The target is the ubiquinone biosynthesis accessory factor UbiT from Salinivibrio, or possibly one domain of it.

Target sequence: MLVNPITQQPLALPLPQPNLITPGLKAITQLPHGLQAQMLTKVMNTAFAVPLAEDEFDFLAGRTIRIGLRDLNANWFVSLNEDNQLLVRLSGEEDASIEGDWLAFLKMATHYCDPDTLFFQRQLSISGDTELGLHVKNLLDSLEIDTLPKPLARSLTLSHHYLTKLAL

Starting minibinder: DDDIDNFDFDFDKDDDDTIEELKEKIKDVKKFIAKLTKKAIKDGDYGNEEIITKVFLAFIKWFILLLNLARKIIEAAQ

Predicted structure:
Amino acid sequence: MLVNPITQQPLALPLPQPNLITPGLKAITQLPHGLQAQMLTKVMNTAFAVPLAEDEFDFLAGRTIRIGLRDLNANWFVSLNEDNQLLVRLSGEEDASIEGDWLAFLKMATHYCDPDTLFFQRQLSISGDTELGLHVKNLLDSLEIDTLPKPLARSLTLSHHYLTKLAL
Amino acid sequence: DDDIDNFDFDFDKDDDDTIEELKEKIKDVKKFIAKLTKKAIKDGDYGNEEIITKVFLAFIKWFILLLNLARKIIEAAQ
Repeated sequence: MLVNPITQQPLALPLPQPNLITPGLKAITQLPHGLQAQMLTKVMNTAFAVPLAEDEFDFLAGRTIRIGLRDLNANWFVSLNEDNQLLVRLSGEEDASIEGDWLAFLKMATHYCDPDTLFFQRQLSISGDTELGLHVKNLLDSLEIDTLPKPLARSLTLSHHYLTKLAL
Repeated sequence: DDDIDNFDFDFDKDDDDTIEELKEKIKDVKKFIAKLTKKAIKDGDYGNEEIITKVFLAFIKWFILLLNLARKIIEAAQ
């Protein structure tokens, strides 16, 4: 029987707990801020390379979206630079925000469920300029996992399989 | 520095690993990330594309290892 290293309680469920994966994901927030911002910028431009090449991010020009990951205590400020590349900063002001726990963003990115269900159930919420946030939602919903480079595609495929097993 | 150049980024290798093998690989990836971070700090070079790319790939590998570990724990509980 595994135990939660924080509470010392047995992990009674056979399913992976957010506590097992969430502390691991928080390791990103422990990187020096400059390295963290550069790595996240690389992740975003890698993940959205196809929509960027198709000019689907024009709505973001001159604007900033904050991605708020509540359980990670992380705030990623995403903007578009003059070279049509995304830029992630760890501080700033935003025109709109999308907030939720990391698992909710994973459900949306893997197409595990209808993104509108996540917003209806308040697993994700949009604040500020709602039209801007809805554009971001639609871009995330349009991601094609099989068009991503292998490291990202593999991680999302395994995530979808993991989420499906939870539902069973 | 030699360990930085030789790290194995095979993203498909771990499906058949045992729980103990996955835990050991997770520790190795964490040490690798720590080594990359120390090099970036020492060199004052957070814009180094090779280091950024390796940190990115290492976090993805580490996430995949966490997913495989969780899957193996679920399977062992069946």

All structures and binding outcomes here are computed predictions, not measurements.

## Design 1: T37F/I60V

The binder's Thr37 rests against target Pro32 and Leu35, and its Ile60 against target Pro151 and Leu152. How does T37F/I60V compare with the starting design, our initial reference?

Prediction: The effect is negative. Phe37 trades Pro32 for target Leu31, Val60 keeps only Pro151, and binder Phe56 loses much of its packing. This pair alone cannot show which mutation is responsible.

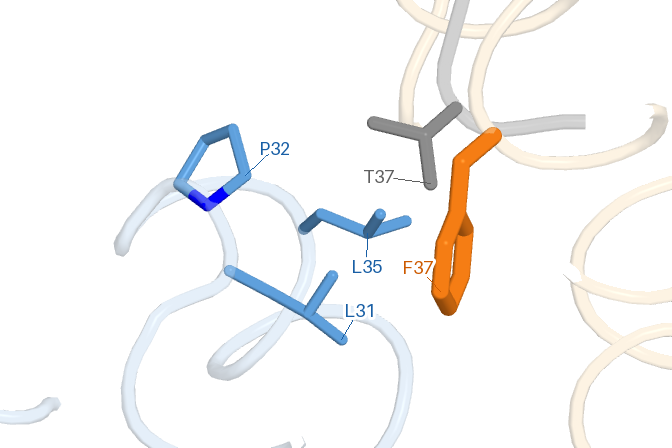
T37F, with the old side chain gray, the new one orange, and target Leu31, Pro32 and Leu35 blue. Dashes in these pictures mark polar contacts in a single prediction; the text counts only contacts that most of the models share.

## Design 2: I51M

Binder Ile51 only grazes target Leu35. Does I51M make a difference?

Prediction: The effect is neutral, so the reference stays. Met51 finds no lasting target contact, suggesting that this position contributes little.

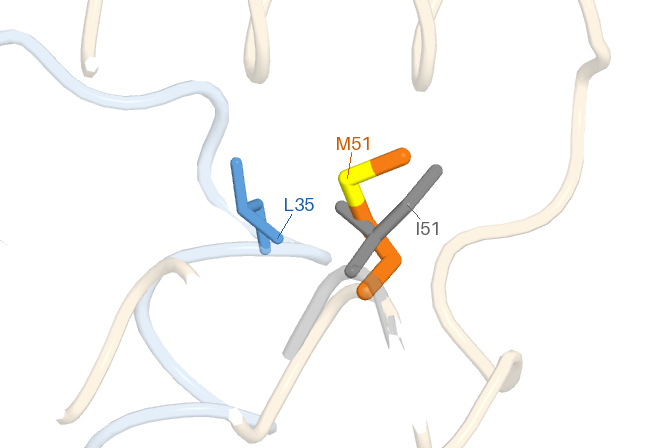
I51M beside target Leu35.

## Design 3: D15E

Asp15, in a binder loop, forms a salt bridge with target Arg154. What happens when D15E lengthens it?

Prediction: The mutation has a neutral effect. Glu15 keeps the bridge, which apparently accommodates either length, and binder Ala70 picks up target Ile21.

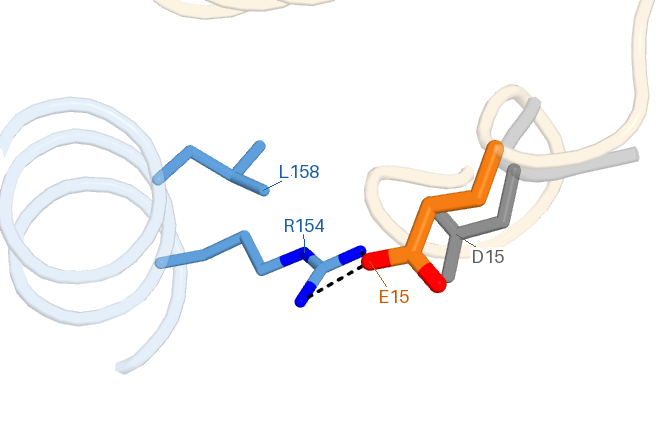
D15E with target Arg154 and Leu158.

## Design 4: F63K

On the binder's third helix, Phe63 sits against target Leu25, Trp102 and Ser155. What does F63K do?

Prediction: The effect is strongly negative, and the binder can no longer be placed reliably. Burying a charge among largely nonpolar neighbors is probably costly.

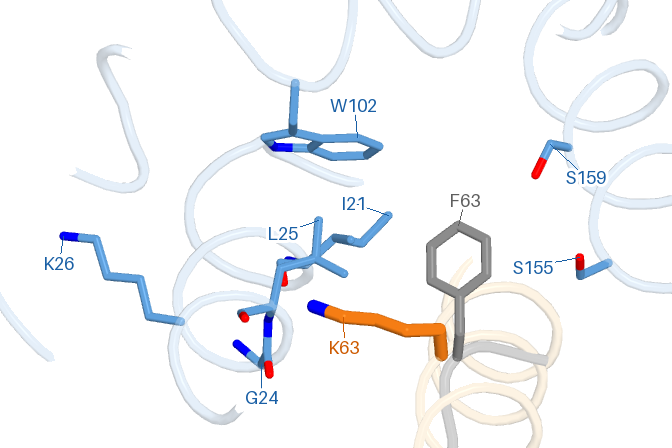
F63K overlaid on the reference pose, near target Leu25, Trp102 and Ser155.

## Design 5: F11Y/F59Y

Binder Phe11 touches target Pro151, while binder Phe59 meets target Ile28 and Leu31. What if F11Y/F59Y adds a hydroxyl to each ring?

Prediction: Together they have a neutral effect. Both rings keep their partners. Tyr11 adds packing and a backbone hydrogen bond with target Arg154, and Tyr59 reaches target Met39, without evident benefit.

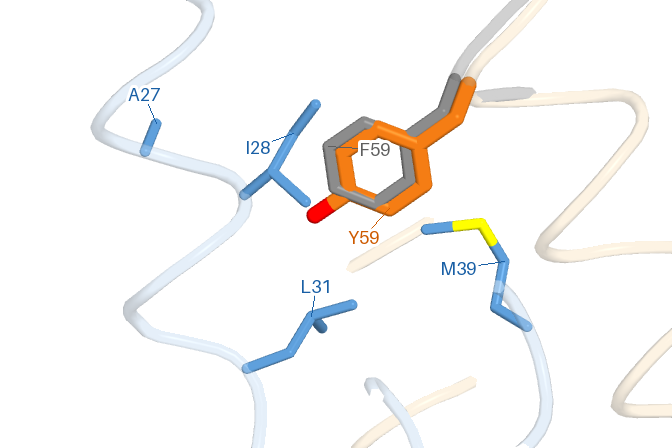
F59Y among target Ala27, Ile28, Leu31 and Met39.

## Design 6: I52E

Binder Ile52 lies along target Gln38 and Lys42. How does I52E fare, placing an acid near that lysine?

Prediction: It has a large negative effect, leaving the binding pose uncertain. Isoleucine likely covers the hydrocarbon stems of these polar residues, a job that suits glutamate poorly.

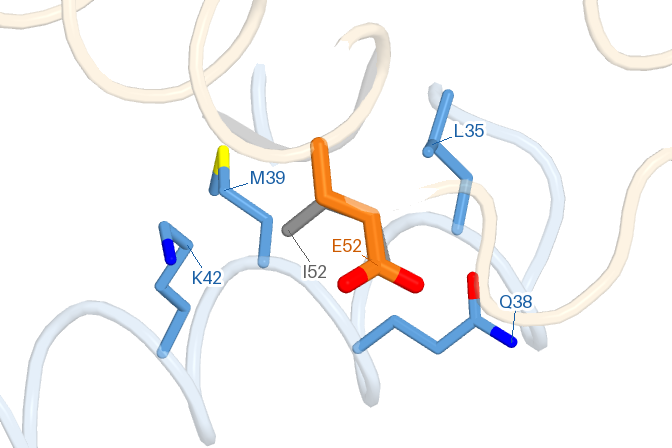
I52E with target Leu35, Gln38, Met39 and Lys42.

## Design 7: F63V

Can a smaller nonpolar group, through F63V, replace the binder ring that contacts target Leu25, Trp102 and Ser155?

Prediction: The effect is negative. Val63 merely brushes Leu25, so this site seems to need reach as well as hydrophobicity.

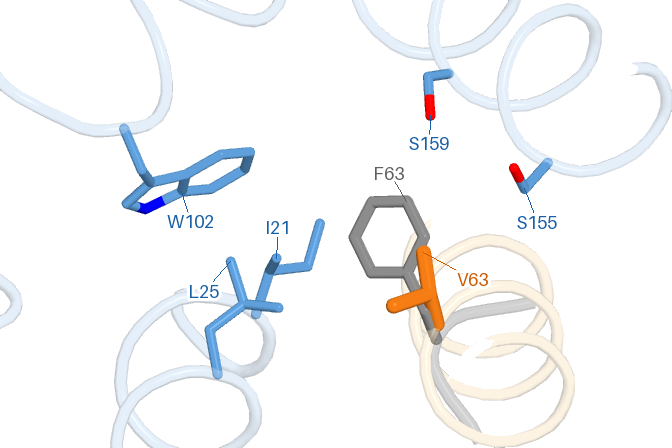
F63V near target Leu25, Trp102 and Ser155.

## Design 8: D15M/I52E

Binder Asp15 pairs with target Arg154, and binder Ile52 leans on target Gln38 and Lys42. What follows from D15M/I52E?

Prediction: A strongly negative effect follows, with no dependable pose. I52E does the same alone, so we learn little about Met15.

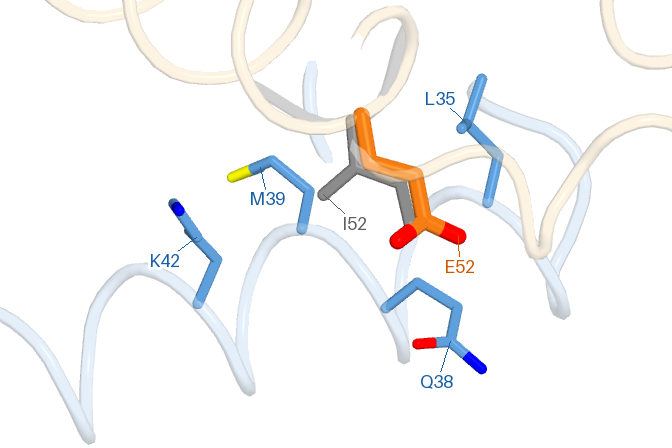
I52E overlaid on the reference pose, beside target Gln38 and Lys42.

## Design 9: T37Y

From the binder's second helix, Thr37 contacts target Pro32 and Leu35. What does T37Y bring?

Prediction: Its effect is strongly negative. Tyr37 keeps Pro32 but exchanges Leu35 for target Leu31, while binder Ile60 loses target Leu152. The bulky ring may shift how the binder sits.

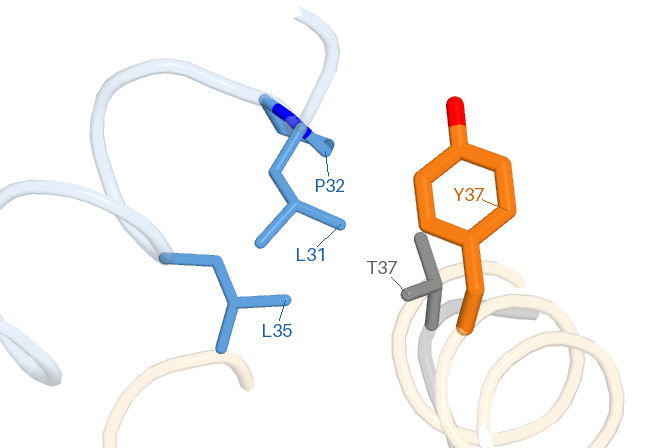
T37Y beside target Leu31, Pro32 and Leu35.

## Design 10: F11V/Y46R

In the binder's loops, Phe11 meets target Pro151, and Tyr46 covers target Pro32, Gly34 and Leu35. What if F11V/Y46R replaces both rings?

Prediction: The combined effect is negative. Val11 moves to target Arg154 and Arg46 only skims target Gln38, although binder Ala40 gains Leu35. Lost ring packing against the prolines is a plausible cause, but neither mutation is isolated.

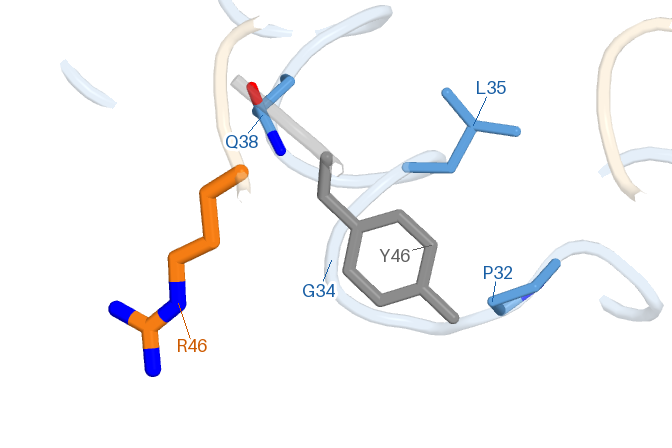
Y46R with target Pro32, Gly34, Leu35 and Gln38.

## Design 11: V55W/W62F

Binder Val55 touches target Leu35 and Met39, and binder Trp62 lies over target Gly24, Leu25 and Ala27. How does V55W/W62F compare?

Prediction: The pair has a negative effect. Trp55 adds target Leu31, and Phe62 contacts target Gly24 and Ile28. The third helix gains contacts near its end, but binder Ile41, Ile60 and Ile64 each lose some packing, hinting at a shifted fit.

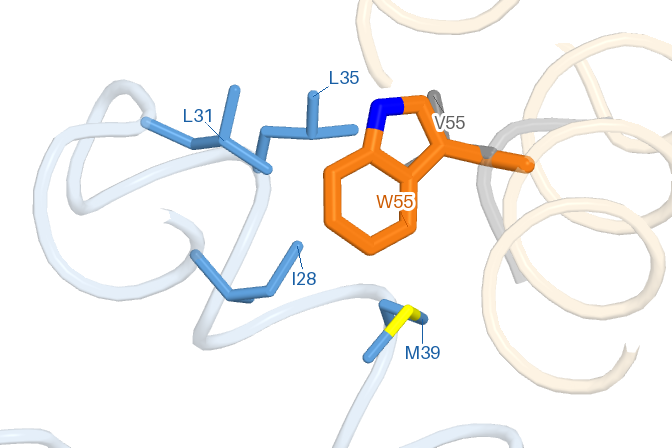
V55W among target Ile28, Leu31, Leu35 and Met39.

## Design 12: F56Q

Binder Phe56 nestles among target Lys42, Val43, Thr46 and Leu152. What comes of making it polar with F56Q?

Prediction: The effect comes out negative. Gln56 keeps Lys42 and Val43, touches target Met39 and hydrogen bonds to its backbone. That bond may not repay the cost of taking an amide out of water.

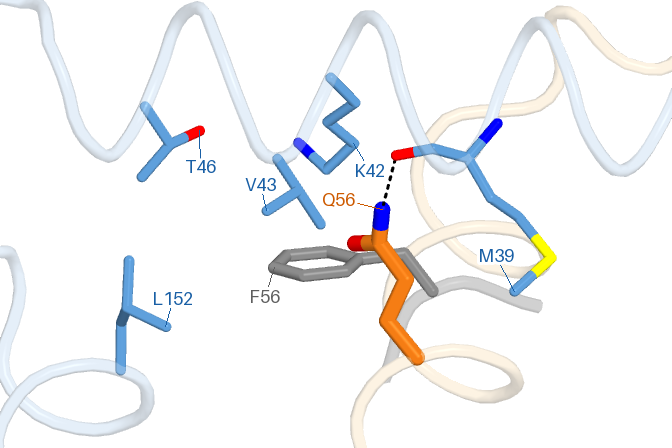
F56Q with target Met39, Lys42, Val43, Thr46 and Leu152.

## Design 13: T37F

What does T37F do alone, where the binder's threonine meets target Pro32 and Leu35?

Prediction: Its effect is negative. Phe37 contacts target Leu31 and Leu35, binder Ile41 and Tyr46 lose Pro32, and binder Asp15 loses its salt bridge. As with tyrosine, the ring seems too large, which could account for design 1 without implicating I60V.

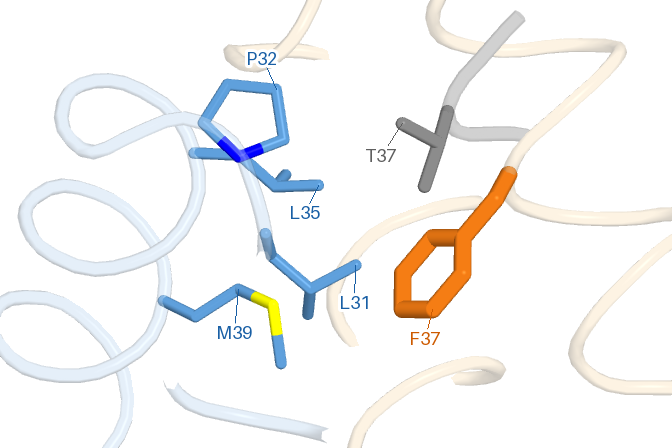
T37F near target Leu31, Pro32, Leu35 and Met39.

## Design 14: D3E/F56M

Binder Asp3, in the first helix, has no stable target contact, whereas binder Phe56 touches target Lys42, Val43, Thr46 and Leu152. How does D3E/F56M fare?

Prediction: The effect is positive, and this design becomes the reference. Glu3 also lacks a steady partner, Met56 keeps Lys42 and Val43, and binder Ala40 gains target Leu35. Methionine, more flexible than phenylalanine and less polar than glutamine, may fit better, though D3E could also contribute.

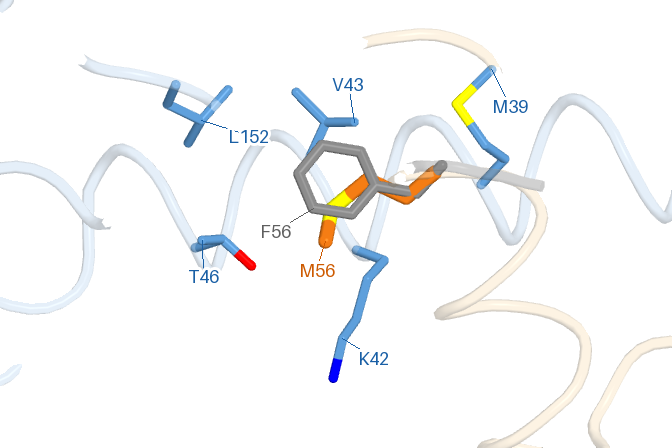
F56M among target Met39, Lys42, Val43, Thr46 and Leu152.

## Design 15: I60A

Binder Ile60 presses against target Pro151 and Leu152. What happens when I60A trims it in the new reference?

Prediction: A large negative effect results. Ala60 makes only glancing contact with target Pro151 and Ser155, probably leaving a gap in the middle of the interface.

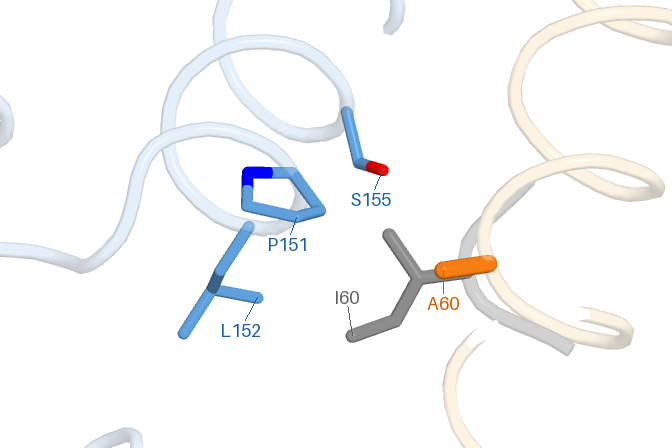
I60A beside target Pro151, Leu152 and Ser155.

## Design 16: W62L

In the reference, binder Trp62 rests on target Gly24 and Ala27 and hydrogen bonds to the Gly24 backbone. What does W62L do?

Prediction: It has a positive effect and joins D3E/F56M in the reference. Leu62 hardly reaches Gly24 and binder Ala40 loses target Leu35, but binder Phe63 and Leu66 both gain target Ile21. Less bulk may let these neighbors settle closer.

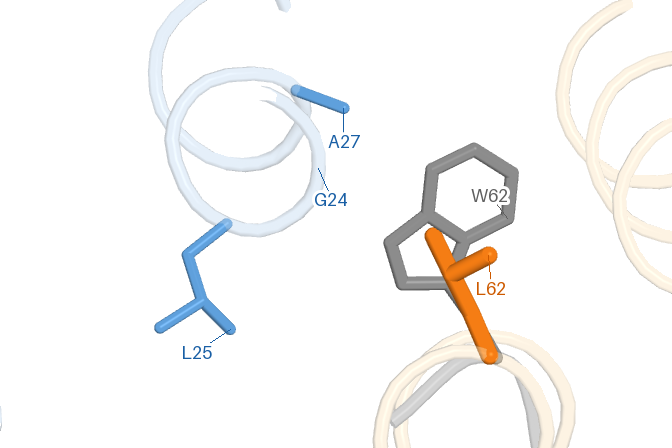
W62L with target Gly24, Leu25 and Ala27.

## Design 17: F63K/L66V

Binder Phe63 now contacts target Ile21, Leu25, Trp102, Leu106 and Ser155, while binder Leu66 touches target Ile21 and Gly24. What comes of F63K/L66V?

Prediction: The effect is negative. Lys63 hydrogen bonds to target Ser155 and Ser159, and Val66 keeps only Ile21. Given design 4, those bonds likely fail to replace the ring's packing, although L66V's share is unknown.

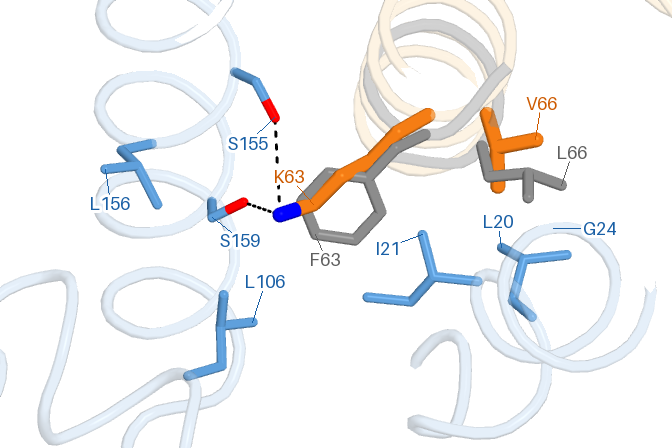
F63K/L66V near target Ile21, Gly24, Leu106, Ser155 and Ser159.

## Design 18: L66Q

Does it matter if L66Q turns the binder's leucine against target Ile21 and Gly24 into a polar residue?

Prediction: The effect is neutral, and the reference stands. Gln66 retains Ile21. Elsewhere, target Met39 passes from binder Phe59 to Met56, and binder Phe63 and Ala70 lose some packing. The contacts do not explain why this costs so little.

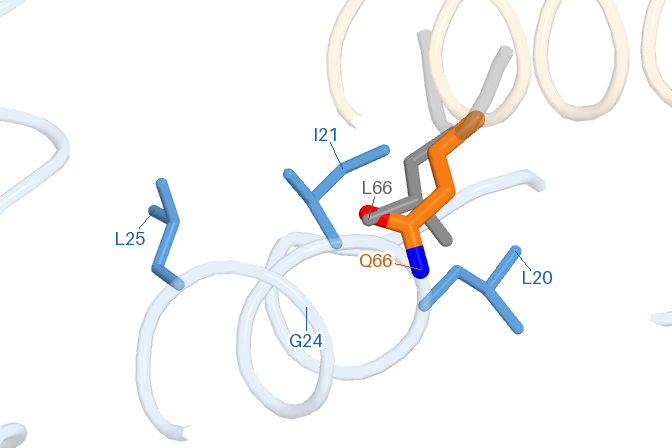
L66Q beside target Leu20, Ile21, Gly24 and Leu25.

## What the predictions favor

The best design carries D3E/F56M/W62L, with a strongly positive predicted effect relative to the start and a confidently modelled interface.

Final sequence: DDEIDNFDFDFDKDDDDTIEELKEKIKDVKKFIAKLTKKAIKDGDYGNEEIITKVMLAFIKLFILLLNLARKIIEAAQ

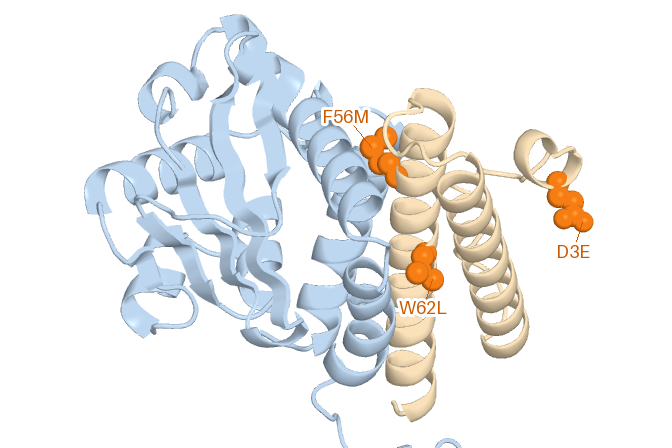
The final complex, with the target pale blue, the binder pale orange and the D3E/F56M/W62L side chains as orange spheres.

The predictions favor a binder whose third helix offers UbiT a well-fitted nonpolar face. The clearest requirements are a large hydrophobic residue like Phe63 against target Leu25 and Trp102, a substantial aliphatic one like Ile60 against target Pro151 and Leu152, and a nonpolar one like Ile52 along target Gln38 and Lys42. They disfavor glutamate at binder position 52, lysine or valine at 63, and alanine at 60.

Elsewhere on the binder, moderate size is favored: threonine over an aromatic ring at 37, and leucine over tryptophan at 62. Position 56 does best with methionine, seen only alongside D3E, and poorly with glutamine, while 51 tolerates methionine and 66 tolerates glutamine.

Around this core, the best model keeps binder Phe11 and Tyr46 on target Pro151 and Pro32, and replacing both rings is unfavorable. It also pairs binder Asp12, Asp15, Glu49 and Glu75 with the target's lysines and Arg154, though no design isolates what those salt bridges add to predicted binding.